Designing an antibody Fv against a Veillonella phage tail assembly protein

Target sequence: METIKLVKPIMINDKEVSELHFDFNKLTSADFFDLEQESRMLGEITPNIVWGAKYRAMVAVKACKEKIKFEDIRDLMTFKDVAKITEAAANFLQFLD

Starting Fv, with the heavy and light chains each numbered sequentially: VH: QVQLQQSGAELVKPGASVKISCKASGYTFKSGIFNWVKQRPGKGLEWIGQIDLYDGDTNYNGKFKGKATLTADKSSSTAYMQFSSLTSEDSAVYFCARELEFDFGLLLYWGQGTTLTVSS VL: DIQMTQTTSSLSASLGDRVSISCRASQDIRKSLNWYQQKPDGTVKLLIHYASDLVSGVPSRFSGSGFGTDYSLTITNLEQEDIATYFCQQDSSDPLTFGAGTKLEIK

Co-folded model of the target and the binder:
């Protein structure tokens, strides 16, 4: 379980949220492939999928205890919060350079 | 390719119970959040609720709490919706739909629909 | 609950026409708006998510726009296969809610 404290609180399902809780260990091998297929359907073009910024954000969405959307990350969060969240997903994928 | 196959049409009497199934096939069949949607002519679409096939977690539209019960069988990749105490207002086409793994509420895959007719 | 209103229940148009279908939410849904197509045989598919983002494989003659409470789906160069009922749906908050649908017919 990993907790990320947001620099700026966001609204999720009409509630203000200042912390997000991630459980990356609940993700399965099926999730790896399902998320790849779905990210490609929404425009992820990075050849090595685990380096894709959208894919990393989508992995984080799936691991998040709070019902966030990819668009919450893209549109509501600060640059620093997005960086924290996508880095956490990248560390789980173990493909940081 | 993911496909959702629903059980066949049902004709039932008021007061009875019915259980509608939705079987997923394809390489994503062991995961996903499955939604149930009611369609009556002229009433549009109503969201009934959802179930996560992975852990069985459910979330219901308050209008359908106590009316519909959602369950799942991971081994057969099948989601179920059971109604009890049926009335004529429950006559509708019922869809199952699978949402995207990373974007809750976005219904990507749809079953063919199951027609339920409640008549005396 | 967020009410989704599609004031036009049906449209008639000719092949090659441009049509727009409106959808209004009872409160700001911050572009959390999806569009679905239901063919006459009852099959449903997702066309557009997040107001304007086209799903891969959907023809580019489909487009979506809007923000706040007002959204629209635009179809250009209408083809016979576009005969369907179109639904908007919000996923901004629980419960998920749909518009009543707009039936498109080709003359």
């Amino acid at each position: 379980m990993e907790t990320i404290k947001l620099v700026k609180p966001i609204m999720i399902n009409d509630k203000e949220v200042s912390e997000l809780h991630f459980d990356f260990n609940k993700l399965t091998s099926a999730d790896f492939f399902d998320l790849e297929q779905e990210s490609r359907m929404l425009g992820e073009i990075t050849p090595n999928i685990v380096w894709g910024a959208k894919y990393r954000a989508m992995v984080a969405v799936k691991a998040c205890k709070e019902k966030i959307k990819f668009e919450d990350i893209r549109d509501l969060m600060t640059f620093k919060d997005v960086a924290k969240i996508t880095e956490a997903a990248a560390n789980f994928l173990q493909f940081l350079d | 390719q993911v496909q959702l196959q629903q059980s066949g049409a049902e004709l039932v009497k008021p007061g009875a119970s019915v259980k509608i199934s939705c079987k997923a096939s394809g390489y994503t069949f062991k995961s996903g959040i499955f939604n149930w949607v009611k369609q009556r002519p002229g009433k549009g679409l109503e969201w009934i609720g959802q179930i996560d096939l992975y852990d069985g977690d459910t979330n219901y539209n308050g209008k359908f709490k106590g009316k519909a019960t959602l369950t799942a069988d991971k081994s057969s990749s099948t989601a179920y919706m059971q109604f009890s105490s049926l009335t004529s207002e429950d006559s509708a086409v019922y869809f199952c739909a699978r949402e995207l793994e990373f974007d809750f509420g976005l219904l990507l895959y749809w079953g063919q629909g199951t027609t339920l007719t409640v008549s005396s | 609950d967020i009410q989704m209103t599609q004031t036009t229940s049906s449209l008639s148009a000719s092949l090659g026409d441009r049509v727009s279908i409106s959808c209004r939410a009872s409160q700001d849904i911050r572009k959390s708006l999806n569009w679905y197509q239901q063919k006459p045989d009852g099959t449903v598919k997702l066309l557009i998510h997040y107001a304007s983002d086209l799903v891969s494989g959907v023809p580019s003659r489909f487009s979506g726009s809007g923000f706040g409470t007002d959204y629209s789906l635009t179809i250009t160069n209408l083809e016979q296969e576009d005969i369907a009922t179109y639904f908007c749906q919000q996923d901004s908050s629980d419960p998920l809610t749909f518009g009543a649908g707009t039936k498109l017919e080709i003359k």

None of these binders has been made or assayed, so every structure and every effect on binding is a prediction.

1. What happens when heavy D103L is combined with light D91H? The variant is a poorer predicted binder than the starting design. Heavy D103, in CDR-H3, sits near the like-charged target E71, and leucine removes that charge. Light D91, in CDR-L3, holds target K69 through a salt bridge and a backbone hydrogen bond, and a mostly neutral histidine is a weak substitute for its carboxylate. Losing the bridge may outweigh any relief near E71, but the variant cannot be placed reliably on the target, so this is only an inference.

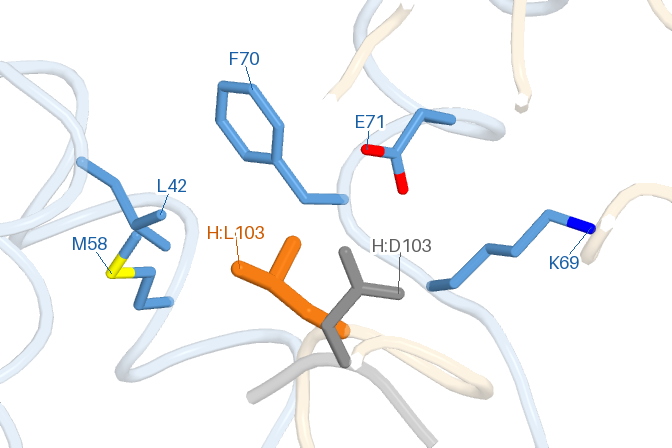
Heavy D103L is shown with target L42, M58, K69, F70 and E71, with the old side chain gray, the new one orange and target residues blue. Only one of the repeated predictions is pictured each time, with dashes for its possible hydrogen bonds; the text goes by what most predictions agree on, which may be fewer bonds.

2. How does the starting design respond to light S32E? Predicted binding is reduced. This CDR-L1 serine only grazes target K69, and a glutamate could in principle pair with that lysine. However, the acidic target E71 and D72 are also close and may repel it. The variant's position on the target is too uncertain to confirm this.

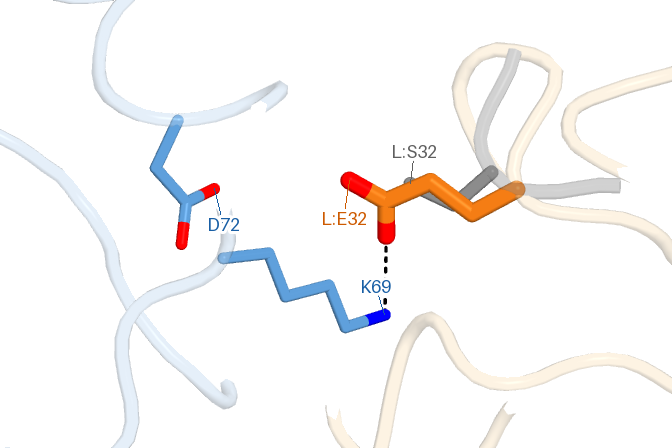
Light S32E is shown with target K69 and D72.

3. What about heavy L100K together with light D91E? The pair is computed to be unfavorable. Heavy L100, in CDR-H3, rests against E38 and L42 on a target helix, and lysine brings a charge that could suit the first but hardly the second. Light D91E keeps its charge but lengthens the side chain that pairs with target K69. With no dependable model of the complex, we cannot tell which mutation costs more.

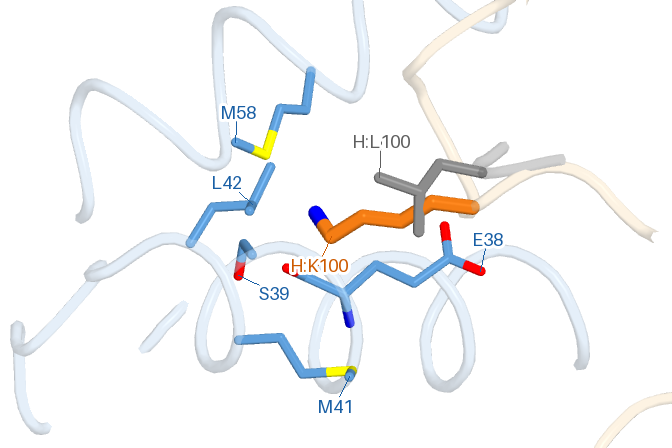
Heavy L100K is shown with target E38, S39, M41, L42 and M58, with the variant laid onto the earlier design's pose.

4. Where does heavy E101D with light S92P take us? The variant is predicted to bind worse, and its placement is uncertain. Heavy E101 forms a salt bridge with target K62 despite having the acidic target D31 and D34 nearby. A shorter aspartate may keep the repulsion while struggling to reach the lysine. Light S92 has only marginal contact with target N13 and K69, but proline could distort CDR-L3 right beside light D91.

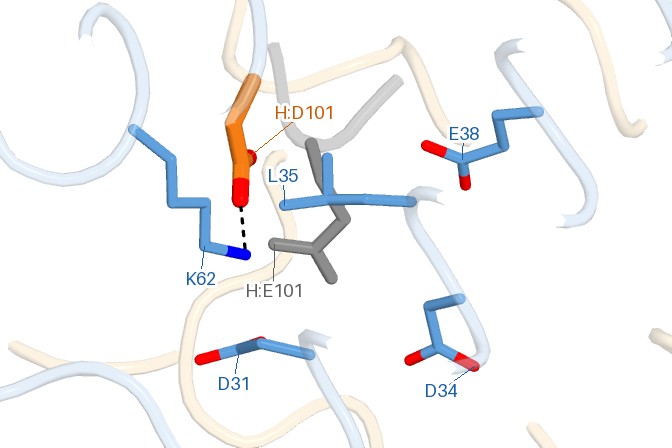
Heavy E101D is shown with target D31, D34, L35, E38 and K62.

5. What is the effect of heavy S31R/F102P? Predicted binding falls, and no trustworthy arrangement of the complex emerges. Heavy S31, in CDR-H1, hardly meets target D31. Heavy F102, by contrast, nestles among target L35, E38, S39, L42, M58 and V61, a largely hydrophobic patch formed by helices. Proline is too small to fill that space and constrains the backbone, which makes it the likelier cause.

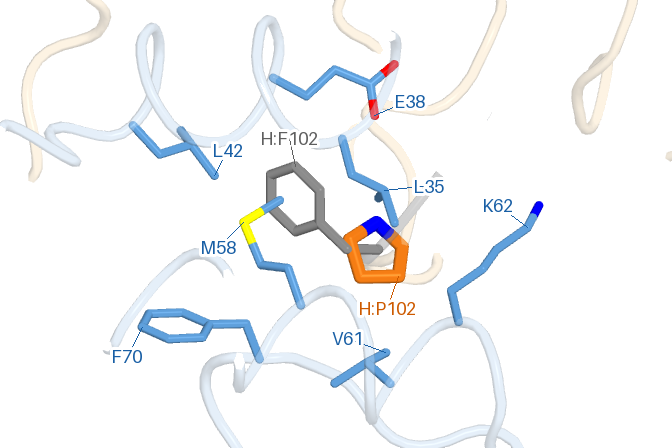
Heavy F102P is shown with target L35, E38, L42, M58, V61, K62 and F70.

6. And if heavy S31R is paired with heavy F104P? Predicted binding is essentially unchanged, so the starting design stays. The arginine hydrogen-bonds to target T28. The proline keeps the phenylalanine's contact with target K67 and adds one with K69 in the same loop, while heavy E101 loses touch with target L35. Since S31R is tolerated here, suspicion for the previous result falls more firmly on F102P.

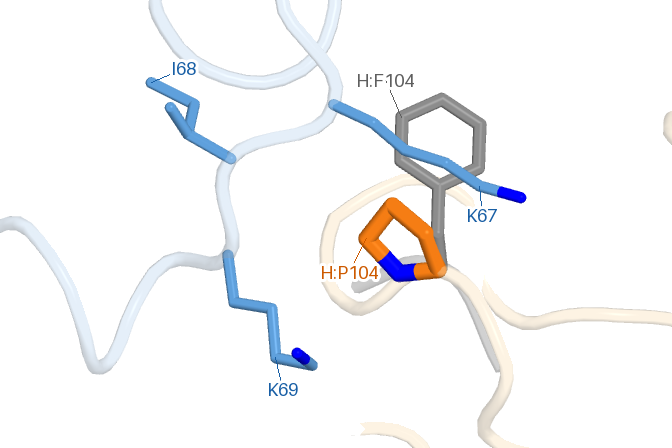
Heavy F104P is shown with target K67, I68 and K69.

7. What does light S32Y do? The modelled interface improves, and this variant becomes the current lead. Where serine scarcely reached target K69, tyrosine lies against K69 and E71 and hydrogen-bonds to target D72, including its backbone. Heavy F104 also gains a backbone hydrogen bond to target K69, although heavy E101 loses its contact with target L35. A large, neutral ring with a polar tip seems to suit this patch of mixed charges.

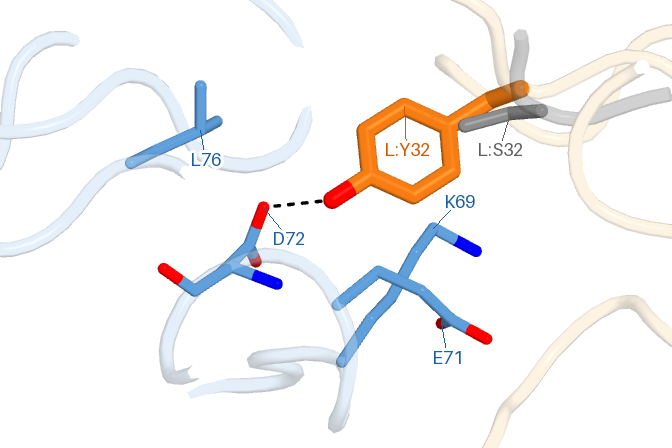
Light S32Y is shown with target K69, E71, D72 and L76.

8. How does the current lead take light V55L? Predicted binding stays about level, and the mutation is not kept. Either side chain at this CDR-L2 position only brushes target M41 and L42. Elsewhere, new hydrogen bonds join heavy S31 to target D31 and light H49 to target E71, while heavy L100 and L106 slip off target L42. These shifts may roughly cancel.

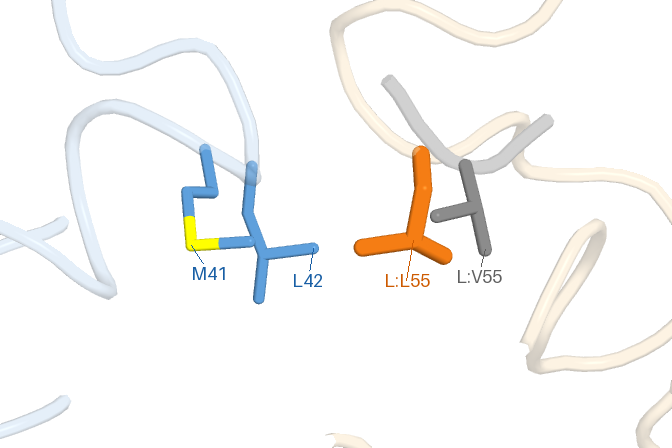
Light V55L is shown with target M41 and L42.

9. What follows from light Y32K? This is a poorer predicted binder than the current lead. Lysine forms a salt bridge with target D72 and still touches K69, but gives up the tyrosine's contact with target E71 and its hydrogen bond to the D72 backbone. Light D91 also loses its backbone bond to target K69. Tyrosine has outperformed serine, glutamate and lysine here, which suggests that shape and hydrogen bonding matter more than charge.

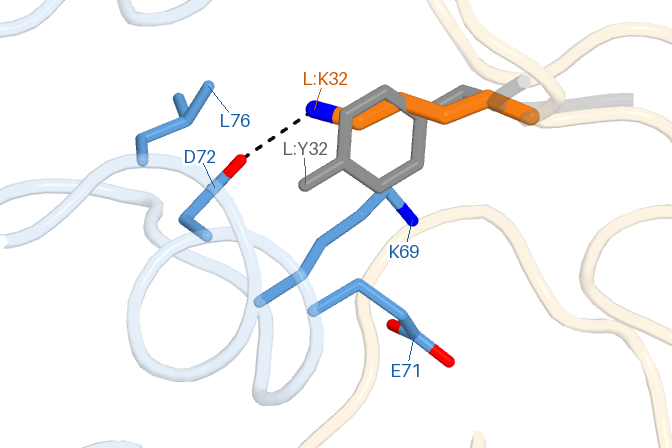
Light Y32K is shown with target K69, E71, D72 and L76.

10. What do we get from heavy T28S/F104L? The modelled interface is about as good as before, and neither mutation is carried forward. In CDR-H1, heavy residue 28 trades a contact with target A30 for a hydrogen bond to target D34. Leucine at heavy 104 preserves both the contact with target K67 and the backbone hydrogen bond to K69, so those interactions do not appear to need an aromatic ring.

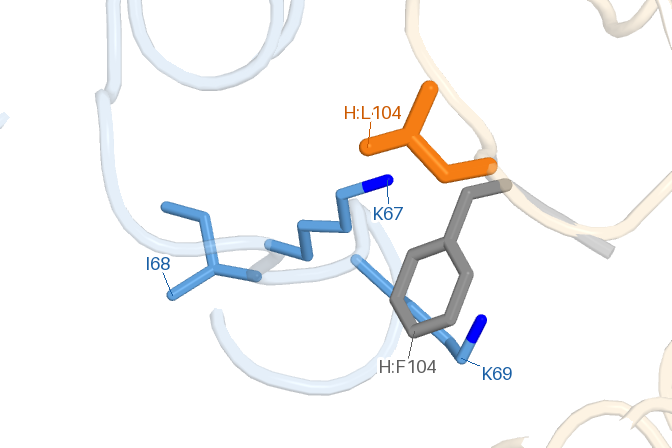
Heavy F104L is shown with target K67, I68 and K69.

11. How does heavy F104E fare alongside light D94Y? The modelled interface deteriorates, so the current lead stands. The glutamate does form a salt bridge with target K67, but heavy Q50 loses its hydrogen bond to that same lysine, and heavy F102 and L106 lose contact with target S39 and L42, respectively. In CDR-L3, light D94 had a backbone hydrogen bond to target N13, which the tyrosine now hardly reaches. The new bridge apparently does not repay these losses, though we cannot divide the cost between the mutations.

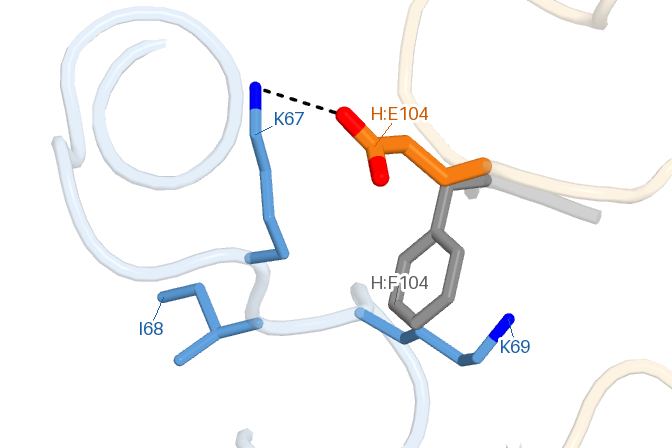
Heavy F104E is shown with target K67, I68 and K69.

12. What comes of heavy L100A/F104Y? The variant is predicted to bind better and takes over as the current lead, retaining light Y32. Alanine gives up most of the leucine's contact with target E38 and L42, while tyrosine keeps the phenylalanine's interactions with target K67 and K69. Heavy S31 gains a hydrogen bond to target D31 and heavy E101 regains target L35, but heavy F102 loses part of its hydrophobic contact. These contacts do not readily explain the gain, and the pairing leaves the credit open.

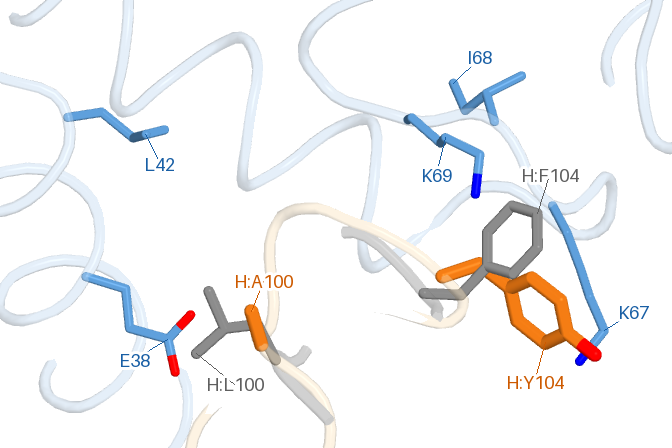
Heavy F104Y and L100A are shown with target E38, L42, K67, I68 and K69.

13. What happens with heavy D103K and light D94Y? Predicted binding is greatly improved, and both mutations enter the current lead. Heavy D103 touched target K69 and hydrogen-bonded to the F70 backbone, but faced the like charge of E71. Lysine lies along target F70 and E71 and turns that repulsion into a salt bridge. Light Y94 keeps the backbone hydrogen bond to target N13 and settles against N13 and K67. Heavy F102 recovers target L35 and S39, though light D53 loses its salt bridge to target R74. The charge reversal is an appealing explanation, but the tyrosine sits better than it did alongside heavy F104E and may contribute too.

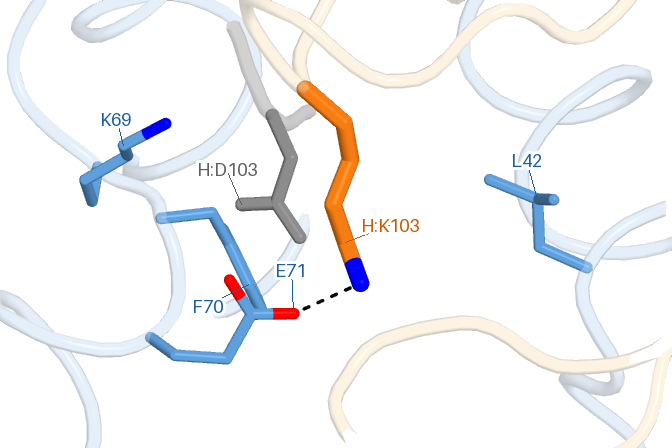
Heavy D103K is shown with target L42, K69, F70 and E71.

14. How does heavy K103S/Y109T compare? It is predicted to bind far worse than the current lead. Serine touches target K69 but loses the lysine's salt bridge to E71 and its contact with F70. Heavy Y109, at the end of CDR-H3, hydrogen-bonded to target E38 and leaned on E38 and M41, whereas threonine makes no lasting contact. Heavy D52 and Y54 also lose their links to target K26 and D23. Both shortened side chains probably matter, in unknown proportions.

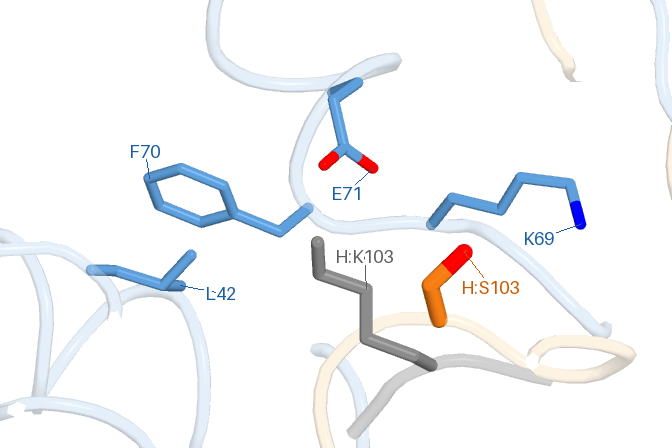
Heavy K103S is shown with target L42, K69, F70 and E71.

15. What if heavy A100L restores the original residue? The reversal is computed to be unfavorable, so alanine stays. Leucine regains contact with target E38 and L42, but heavy F102 loses L42, heavy L108 loses E38, and heavy Y104 loses a hydrogen bond to the backbone of target C64. This single mutation shows that the predictions prefer alanine in this setting, perhaps because a small side chain leaves its neighbors room to settle.

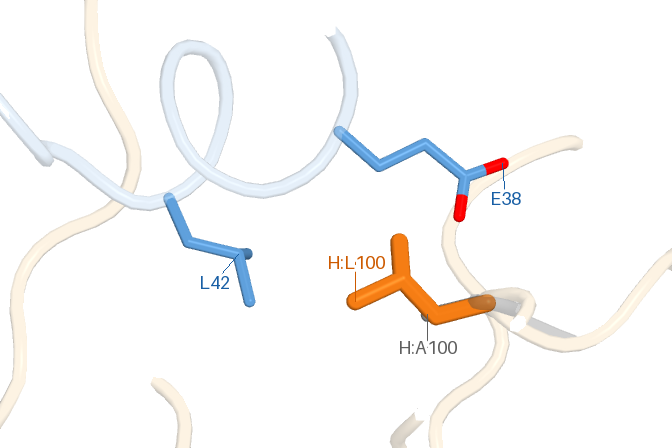
Heavy A100L is shown with target E38 and L42.

16. What is the result of heavy Y54H/F102L? Predicted binding is reduced, and neither mutation is kept. In CDR-H2, heavy Y54 hydrogen-bonded to target D23 and rested against K26. Histidine holds neither, and the neighboring salt bridge from heavy D52 to target K26 disappears. Leucine at heavy 102 still meets target L35, E38, S39 and M58 and gains backbone hydrogen bonds, but its side chain no longer contacts L42, V61 or F70. Either loss could explain the result.

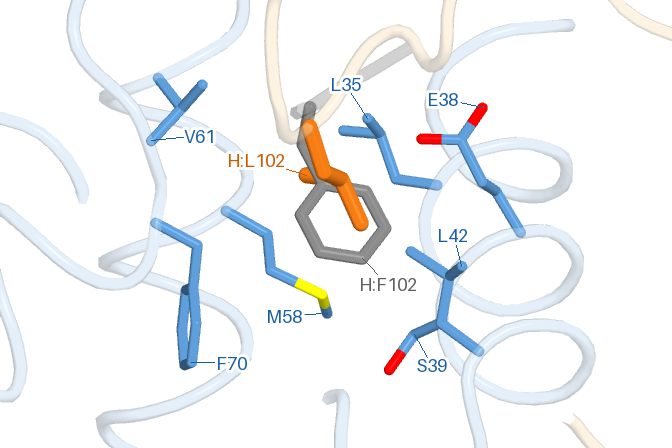
Heavy F102L is shown with target L35, E38, S39, L42, M58, V61 and F70.

The best design overall is variant 13, which carries heavy L100A/D103K/F104Y and light S32Y/D94Y. It is a far better predicted binder than the starting design, and its interface is modelled with confidence.

Final sequence: VH: QVQLQQSGAELVKPGASVKISCKASGYTFKSGIFNWVKQRPGKGLEWIGQIDLYDGDTNYNGKFKGKATLTADKSSSTAYMQFSSLTSEDSAVYFCAREAEFKYGLLLYWGQGTTLTVSS VL: DIQMTQTTSSLSASLGDRVSISCRASQDIRKYLNWYQQKPDGTVKLLIHYASDLVSGVPSRFSGSGFGTDYSLTITNLEQEDIATYFCQQDSSYPLTFGAGTKLEIK

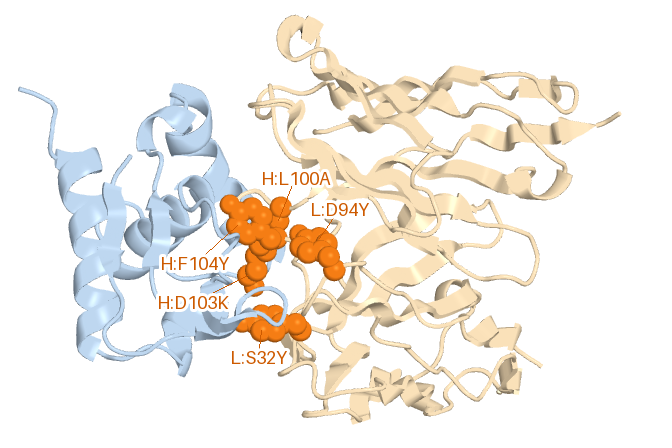
The whole final complex is shown with the target pale blue, the binder pale orange and the side chains that differ from the start as orange spheres.

What does this target want from a binder? The predictions favor a CDR-H3 with a large aromatic side chain at heavy 102, filling the patch around target L35, L42, M58, V61 and F70, and a small one at heavy 100. They favor a positive charge at heavy 103, opposite target E71, and the original acids at heavy 101 and light 91, opposite target K62 and K69. Heavy 104 tolerates several uncharged residues, and in the best design its tyrosine hydrogen-bonds to the backbone of target V61 and C64.

Around this center, the predictions favor tyrosines: at light 32 against target K69, E71 and D72, at heavy 54 by target D23 and K26, at heavy 109 on target E38 and M41, and, depending on the accompanying mutations, at light 94 by target N13 and K67. Of these, only light 32 was varied on its own. The predictions argue against either charge at light 32 and against restoring leucine at heavy 100. On the weaker evidence of paired mutations, they also discourage acids at heavy 103 or 104 and smaller side chains at heavy 54, 102 or 109. A new salt bridge is not enough to improve predicted binding when the surrounding contacts are lost.